# Worked Problems in Binder Design: A Helical Minibinder for RimM

The target is the ribosome maturation factor RimM from a Gammaproteobacteria bacterium, a protein that helps assemble the small ribosomal subunit. The binder is a 68-residue helical minibinder.

Target sequence: MQSAITQSFVVVGRVSRPFGVKGWNHLTSFTDPPENLFQYRPWALRDERGDAADWNVVGDFSIQPKGNNMLVCFENCNSRDDADKYVNKLIGVPREVLPALDEQEHYWVDLLGVEVVNLESEHLGEVHDVAWNGAHPVLLVRDETEQDLMIPFIPEYVQKVDSRSKITVSWSRDWV

Starting binder sequence: SEEERDDIEAATDLYRATLSLARELGMKELAAKIEARFRAFKAAGYKGAVELKKEMRSLYHKLLRLSQ

A model of the two together, with the target as the first chain:
């Protein structure tokens, strides 16, 4: 019988090497935008190679921007030696503090990576992103040359969606 | 530079996290494409780390919401 209470923490960041000598570490945020990480509480840490049940909730911390990246300083972390203890920790937050997906986002994620072909069975690429223009989704289709096609996800253009294999569109490479 | 190294390290962190989540969700074809994207990044001499960070972060976020 499993006796431990397991909290559902979701990995949202990683603590990396020390910065300076006053207890700061580099921080990689996995949230989009990266600043959203700051508003989620509580944080818990675990070893990169540890079990998910080994999350340890932490106390206060401070965040500073540094270029395109971030720094973190945990409570009572005041030296490089202190900071070394945090290296390679994963940052988790409870699943329930993350924003709920709306219906359009759920639909969009199911389409990622799906092959896109036209009515002539010509490979146009794969869905790499789905944008929302306020009225309907737009497929961002990327081929091997890394060129993007923007195909409105409406019945005029999207003929068939085989959700696990491909999307068939009424589109021609000549239309780009 | 130190900023370039920081960006490469962050991009690598995001790549590993995104790949792990795609595998956990059983998305084998997407996982293979994530691996191929990182191989191209390495073959280009680790150029474009800021772009890779954005790509992986966006994908990680979408995968994370799917896992809910």
């Amino acid at each position: 019988m499993q006796s431990a209470i397991t909290q559902s923490f979701v990995v949202v960041g990683r603590v990396s090497r020390p910065f300076g000598v006053k207890g700061w570490n580099h921080l990689t945020s996995f949230t989009d935008p990266p600043e959203n990480l700051f508003q989620y509480r509580p944080w818990a840490l675990r070893d990169e190679r540890g079990d998910a049940a080994d999350w340890n909730v932490v106390g206060d911390f401070s965040i500073q921007p540094k270029g395109n990246n971030m720094l973190v300083c945990f409570e009572n972390c005041n030296s490089r030696d202190d900071a070394d203890k945090y290296v390679n920790k994963l940052i988790g937050v409870p699943r329930e503090v993350l924003p709920a997906l709306d219906e359009q986002e759920h639909y969009w994620v199911d389409l990622l990576g799906v092959e896109v072909v036209n009515l002539e069975s010509e490979h146009l690429g794969e869905v790499h992103d789905v944008a929302w223009n306020g009225a309907h989704p737009v497929l961002l289709v990327r081929d091997e040359t890394e060129q993007d096609l923007m195909i409105p996800f409406i019945p005029e253009y999207v003929q068939k969606v085989d959700s696990r294999s491909k999307i068939t569109v009424s589109w021609s490479r000549d239309w780009v | 530079s130190e900023e370039e190294r920081d960006d490469i390290e962050a991009a690598t962190d995001l790549y590993r996290a995104t790949l792990s989540l795609a595998r956990e969700l059983g998305m084998k074809e997407l996982a293979a494409k994530i691996e191929a994207r990182f191989r191209a990044f390495k073959a280009a001499g680790y150029k474009g780390a800021v772009e890779l960070k954005k790509e992986m972060r966006s994908l990680y976020h979408k995968l994370l919401r799917l896992s809910q």

The target's site is mixed. Its strands offer positive charge (R14, R17, K66) beside polar T28 and N69. Its loops and a helix add greasy and aromatic surface (F30, L101, Y107, W108, F153), with acidic D32 and E105 nearby. On the binder, helix 1, helix 3 and the C-terminal tail face this site.

Each candidate is compared with the parent sequence, the best design so far, and replaces it only if predicted to bind better. All structures and binding outcomes here are computed; none has been confirmed by measurement.

## 1. Candidate L59G/L66Y/Q68I

Q: Should the L59G/L66Y/Q68I variant bind the target worse than the parent sequence?

A: Yes, far worse, by prediction, so the parent stays. L59, on helix 3, has no steady target contact before or after. In the tail, L66 goes from no contact to a tyrosine packing on the target's H106, W108, L111 and F153, and I68 packs on F153, P155 and V158. The whole pose changes. These added contacts don't explain the drop, and no single mutation can be blamed.

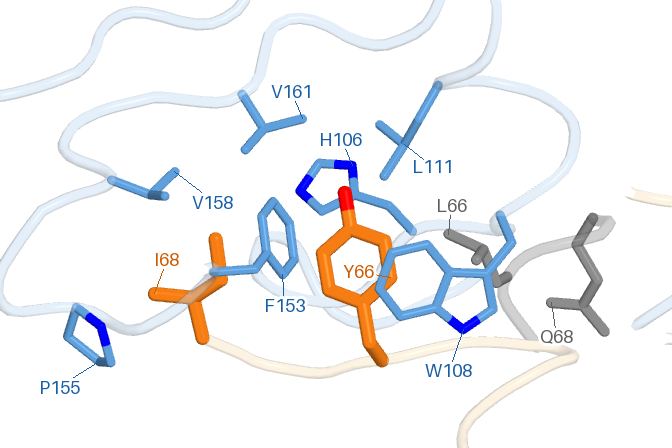
The L66Y and Q68I mutations, old side chains gray and new ones orange, with the old binder laid onto the new pose and target residues H106, W108, L111, F153, P155, V158 and V161 in blue. The close-ups each come from a single predicted structure, whose polar contacts are dashed; the discussion ignores those that don't recur across predictions.

## 2. Candidate R65M

Q: Does the R65M variant show enhanced affinity over the parent sequence?

A: Yes, enhanced affinity is predicted, and R65M joins the parent. R65, in the tail, packs on the target's L101; M65 packs on both L98 and L101. Uncharged methionine probably suits these two leucines better in this pose. Elsewhere, the binder's E3 gains an H-bond to the target's N68.

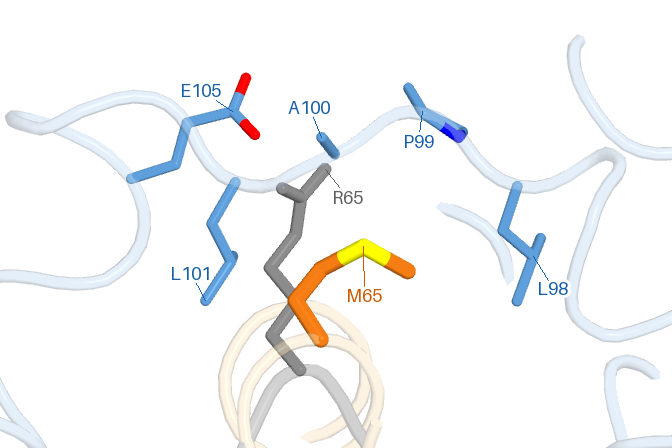
The R65M mutation beside target residues L98, P99, A100, L101 and E105.

## 3. Candidate A10S/L52Y

Q: A10S/L52Y: keep or toss, binding-wise?

A: Either; predicted binding is about the same, and the parent stays. On helix 1, A10 only grazes the target's T28 and N69, while S10 packs on T28 and H-bonds to N69. Y52, like L52, makes no steady contact. The pose shifts, and the binder's K53, R57 and H61 lose contacts with N68, T31 and D32. The new polar contact is probably offset by those losses.

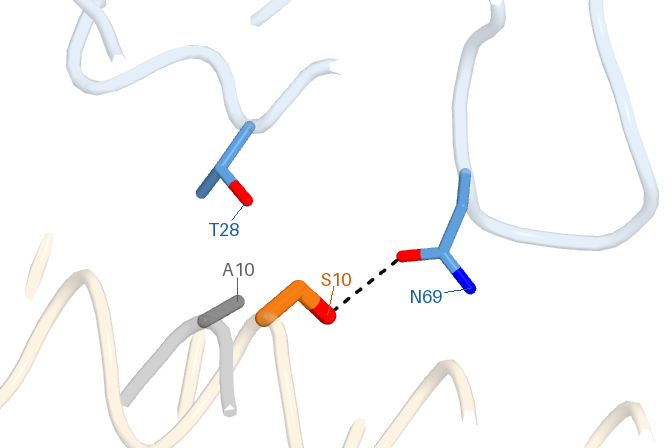
The A10S mutation beside target residues T28 and N69.

## 4. Candidate E2D/K62L/L64F

Q: Is the E2D/K62L/L64F variant expected to bind worse than the parent sequence?

A: Yes, far worse in the prediction, so the parent is unchanged. E2 forms a salt bridge with the target's K66, and D2 makes no steady contact, perhaps because aspartate is shorter. On helix 3, L62 packs on P137 where K62 packed on W108, and F64 still packs on V10 and L98. The pose also shifts, and M65 loses both its leucine partners. The three mutations' effects can't be separated.

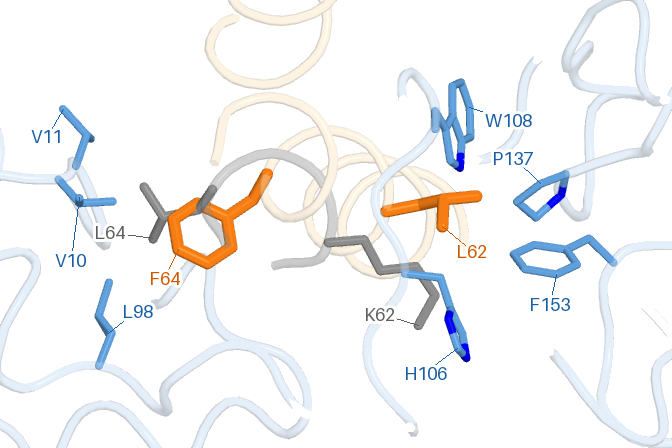
The K62L and L64F mutations beside target residues V10, V11, L98, H106, W108, P137 and F153.

## 5. Candidate E3D/H61Q

Q: Does E3D/H61Q improve affinity over the parent sequence?

A: No, the predicted affinity is comparable, and the parent stays. On helix 1, E3 H-bonds to the target's N68, whereas D3 forms a salt bridge with K66. On helix 3, Q61 still packs on D32, as H61 does, and adds an H-bond to its backbone. M65 loses its packing on L98, which may offset these polar gains.

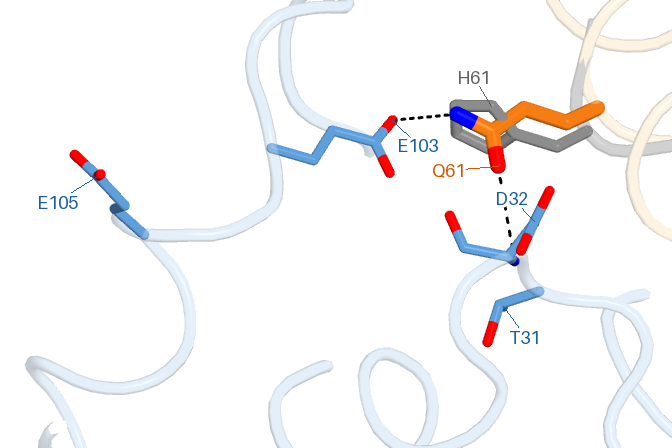
The H61Q mutation beside target residues T31, D32, E103 and E105.

## 6. Candidate R5A/D13S

Q: R5A/D13S: keep or toss?

A: Toss; binding is predicted to worsen, and the parent stays. R5, on helix 1, packs on the target's R17 despite the like charge, and A5 touches nothing steadily. D13, on the same helix, forms a salt bridge with R14, H-bonds to T28 and packs on both. S13 keeps only an H-bond to R14. Losing the negative charge opposite R14 is a likely cost, though R5A may contribute.

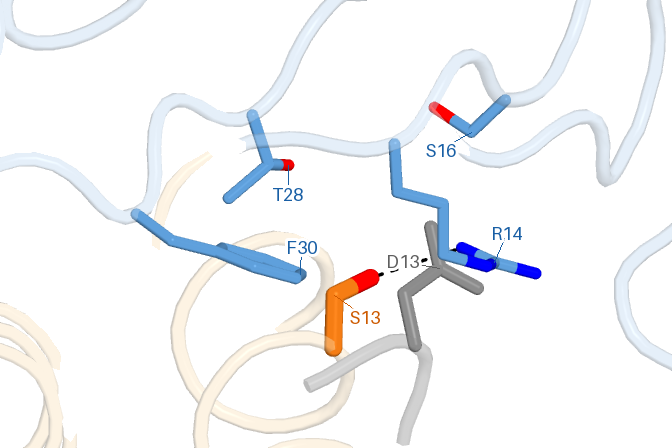
The D13S mutation beside target residues R14, S16, T28 and F30.

## 7. Candidate R5E/L25R/Y46G

Q: Should the R5E/L25R/Y46G variant bind worse than the parent sequence?

A: No, it is predicted to bind better, and all three mutations are carried forward. E5 makes no steady contact, but the like charge near the target's R17 is gone, which may help. R25, at the far end of helix 1, packs on W108, which L25 didn't reach. Position 46, in a loop, touches nothing either way. The pose shifts: M27 now packs on W132, and the backbones of L64 and L66 H-bond to those of W108 and H106. Which mutation matters most is unresolved.

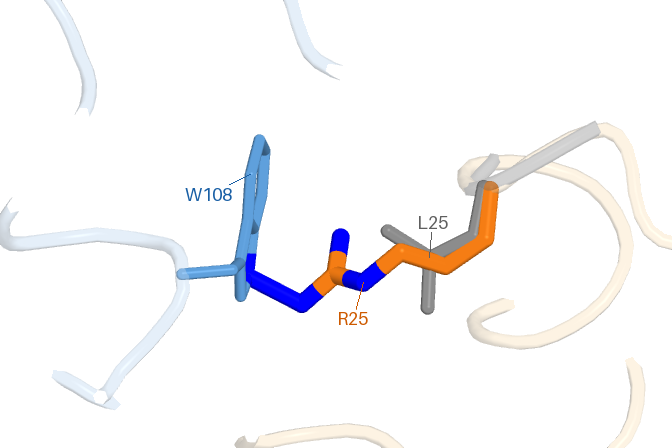
The L25R mutation beside target residue W108, with the old binder laid onto the new pose.

## 8. Candidate D13A/L14F

Q: Does the D13A/L14F variant show enhanced affinity?

A: No, it is diminished, and by a large margin in the prediction. The parent stays. A13 still packs on the target's T28 but loses the H-bond there and everything D13 made with R14. F14 packs on T28 and F30 just as L14 does. Uncharged alanine can't pair with R14, a probable part of the loss. D7 and K53 also lose their H-bonds to N69.

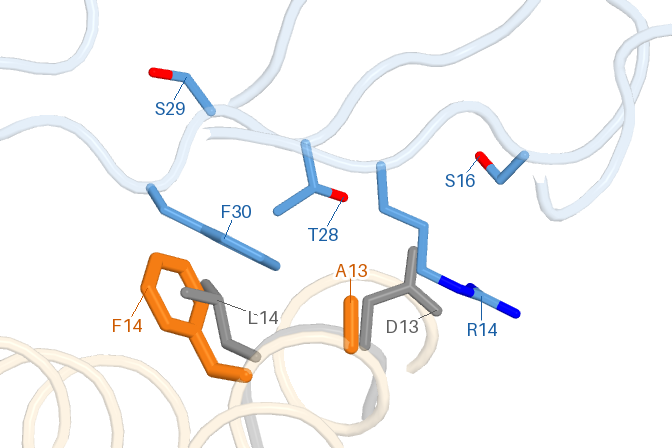
The D13A and L14F mutations beside target residues R14, S16, T28, S29 and F30.

## 9. Candidate D13S/R25M/S58K

Q: D13S/R25M/S58K: worth keeping for binding?

A: Toss; predicted binding is far worse, and the parent stays. S13 again retains only an H-bond to the target's R14. M25 loses R25's packing on W108, and K58, on helix 3, grazes D32 much as S58 does. The pose shifts, and the backbone H-bonds from L64 and L66 disappear. The missing charge at 13 is a plausible contributor, but the mutations arrive together.

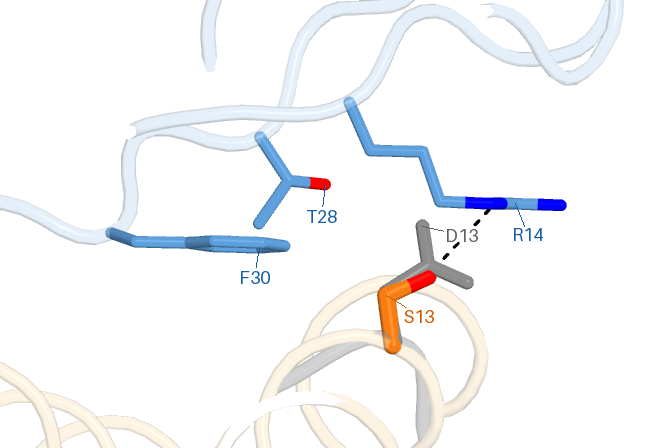
The D13S mutation beside target residues R14, T28 and F30, with the old binder laid onto the new pose.

## 10. Candidate L64K/Q68M

Q: Would you expect L64K/Q68M to bind worse than the parent sequence?

A: No, about the same by prediction; the parent stays. K64 still packs on the target's V10 and adds an H-bond to the backbone of V11, while Y60 loses its own H-bond there. At the tail's end, M68 keeps Q68's packing on F153, P155 and V158 and adds I154, but gives up the H-bond to V158's backbone. Greasy and polar contacts seem to trade evenly.

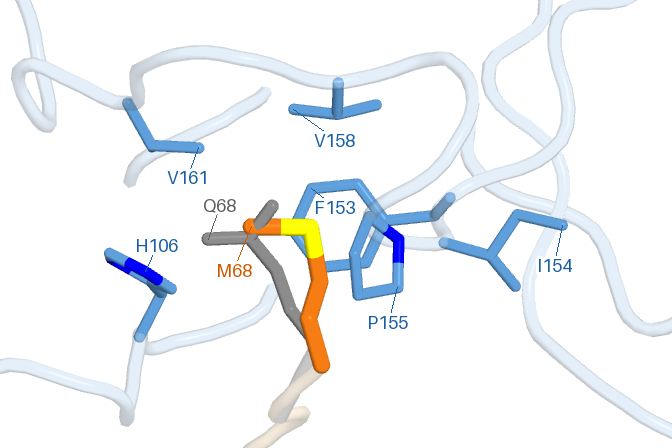
The Q68M mutation beside target residues H106, F153, I154, P155, V158 and V161.

## 11. Candidate M65Y/S67H

Q: Does M65Y/S67H give enhanced affinity over the parent sequence?

A: No, it is predicted to be comparable, so the parent stays. Y65 keeps M65's packing on the target's L101 and Y107 and adds E105. H67 packs on Q104 and E105, where S67 makes only marginal contact. The interface gains contacts without a predicted benefit, and the contacts don't show why.

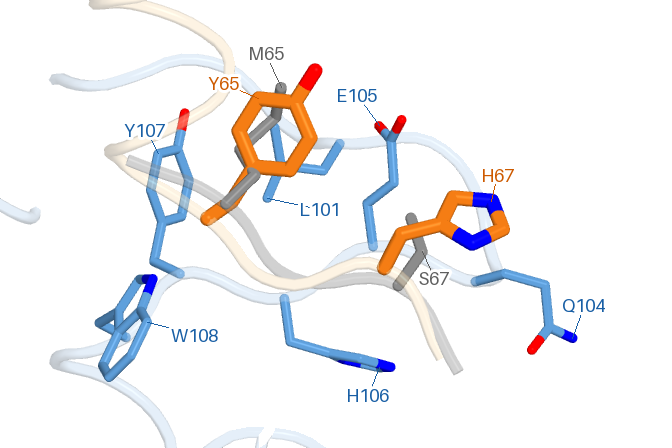
The M65Y and S67H mutations beside target residues L101, Q104, E105, H106, Y107 and W108.

## 12. Candidate L14H/R25L/R57M

Q: L14H/R25L/R57M: keep or toss, binding-wise?

A: Toss; binding is predicted to be far worse, and the parent stays. In the parent, L14 packs on the target's T28 and F30, R25 on W108, and R57, on helix 3, on D32 and P34 with an H-bond to S29's backbone. The variant's modelled placement is too uncertain to read new contacts from. Replacing L14 with a more polar histidine may weaken the greasy contact with F30, but three contact positions change at once.

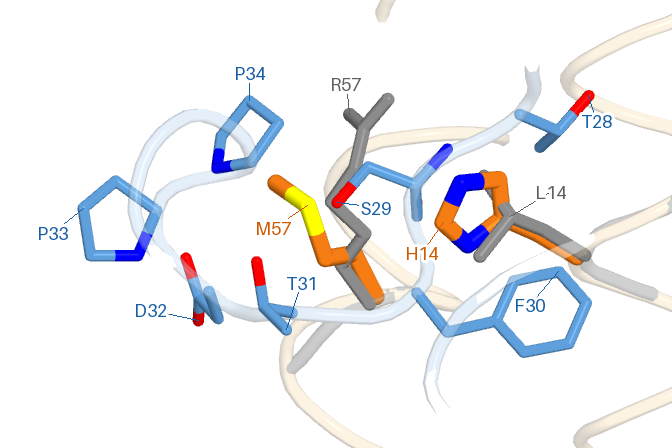
The L14H and R57M mutations, with the variant laid onto the earlier design's pose, beside target residues T28, S29, F30, T31, D32, P33 and P34.

## 13. Candidate H61Q/M65R

Q: Should the H61Q/M65R variant bind worse than the parent sequence?

A: No, better, according to the prediction, and both mutations are carried forward. Q61 H-bonds to the backbone of the target's F30, where H61 only grazes D32. R65, the starting residue restored, keeps the packing on L101 and Y107 and adds a salt bridge with E105; its backbone H-bonds to W108. The new charge pairing probably helps, though H61Q may share the credit.

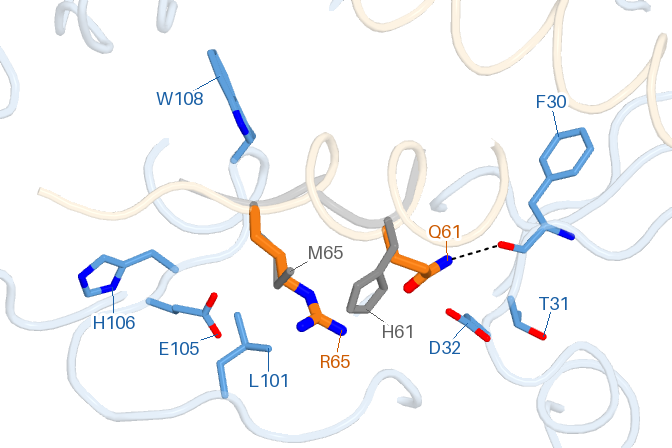
The H61Q and M65R mutations beside target residues F30, T31, D32, L101, E105, H106 and W108.

## 14. Candidate R65K/L66H

Q: Does the R65K/L66H variant show enhanced affinity?

A: No, predicted affinity is diminished, and the parent stays. K65 still packs on the target's L101 and Y107 but loses the salt bridge with E105. H66 keeps its backbone pairing with H106 and its packing on W108, P137 and F153, but no longer packs on H106 or L111. The more polar histidine probably suits this greasy patch less well than leucine, yet either mutation could be responsible.

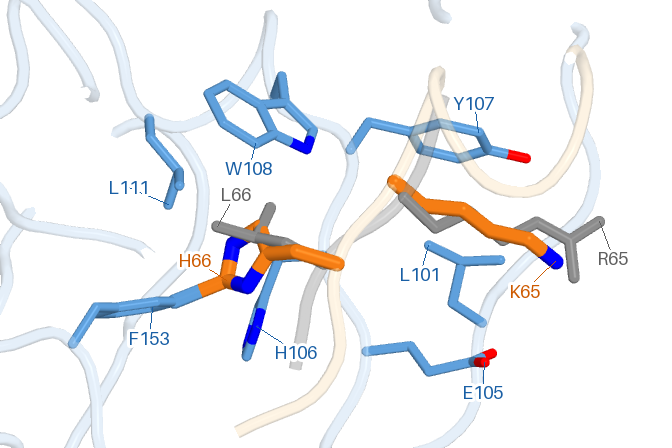
The R65K and L66H mutations beside target residues L101, E105, H106, Y107, W108, L111 and F153.

## 15. Candidate R16W/Q68M

Q: R16W/Q68M: keep or toss?

A: Either; binding is predicted to be about the same, and the parent stays. R16, on helix 1, sits near the target's R14, like charge beside like charge; W16 makes no steady contact. M68 packs on the same four residues as Q68, F153 through P155 and V158, without the H-bond to V158's backbone. Relief of repulsion at 16 may balance that lost H-bond.

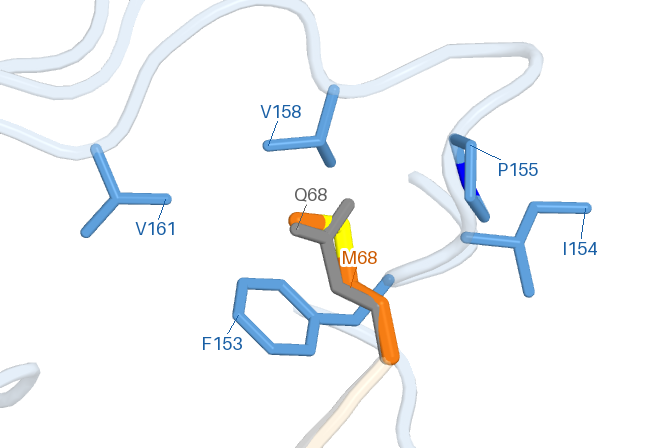
The Q68M mutation beside target residues F153, I154, P155, V158 and V161.

## 16. Candidate E9N/A17S

Q: Is the E9N/A17S variant likely to bind worse than the parent sequence?

A: No, about the same in the prediction, so the parent stays. E9, on helix 1, forms a salt bridge with the target's R17 and packs on S16 and R17; neutral N9 only packs on R17. S17 keeps A17's packing on F30 and adds an H-bond to R14, which may compensate for the lost charge pairing.

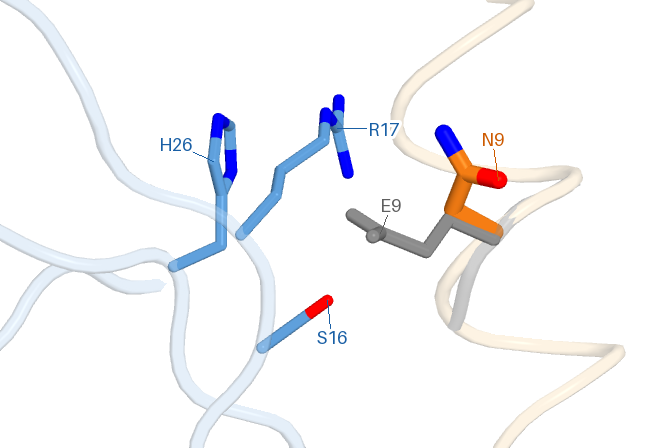
The E9N mutation beside target residues S16, R17 and H26.

## The best design

The parent from problem 13 remains the overall best, and is predicted to bind far better than the start. It differs by R5E, L25R, Y46G and H61Q; position 65 is arginine again.

Final binder sequence: SEEEEDDIEAATDLYRATLSLARERGMKELAAKIEARFRAFKAAGGKGAVELKKEMRSLYQKLLRLSQ

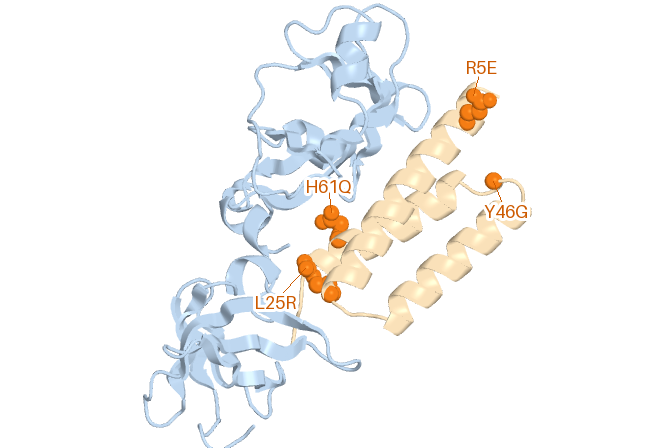
The whole final complex, target pale blue and binder pale orange, with the side chains that differ from the start as orange spheres.

## What this target wants from a binder

The predictions favor an acidic face on helix 1 against the target's R14, R17 and K66. D13 is the clearest case: every variant without it is predicted to be worse, though always alongside other mutations. E9 looks more replaceable, since E9N with A17S is neutral. Near R17, a positive charge at position 5 is best avoided, a tentative lesson because R5E came with two other mutations.

Leucine at 14 and 66 suits the greasy surfaces around F30 and around W108 and F153; replacements at both positions appear only in losing combinations. Arginine at 25 and 57 is also favored, against W108 and beside D32, with the same caution.

Position 65 depends on the pose. Methionine is predicted to help beside L98 and L101, while arginine does so once E105 is within reach. Glutamine at 61 is neutral in one setting and part of a gain in another. Position 68 tolerates glutamine or methionine.

Finally, extra contacts alone are a poor guide: several candidates here gain them with no predicted benefit.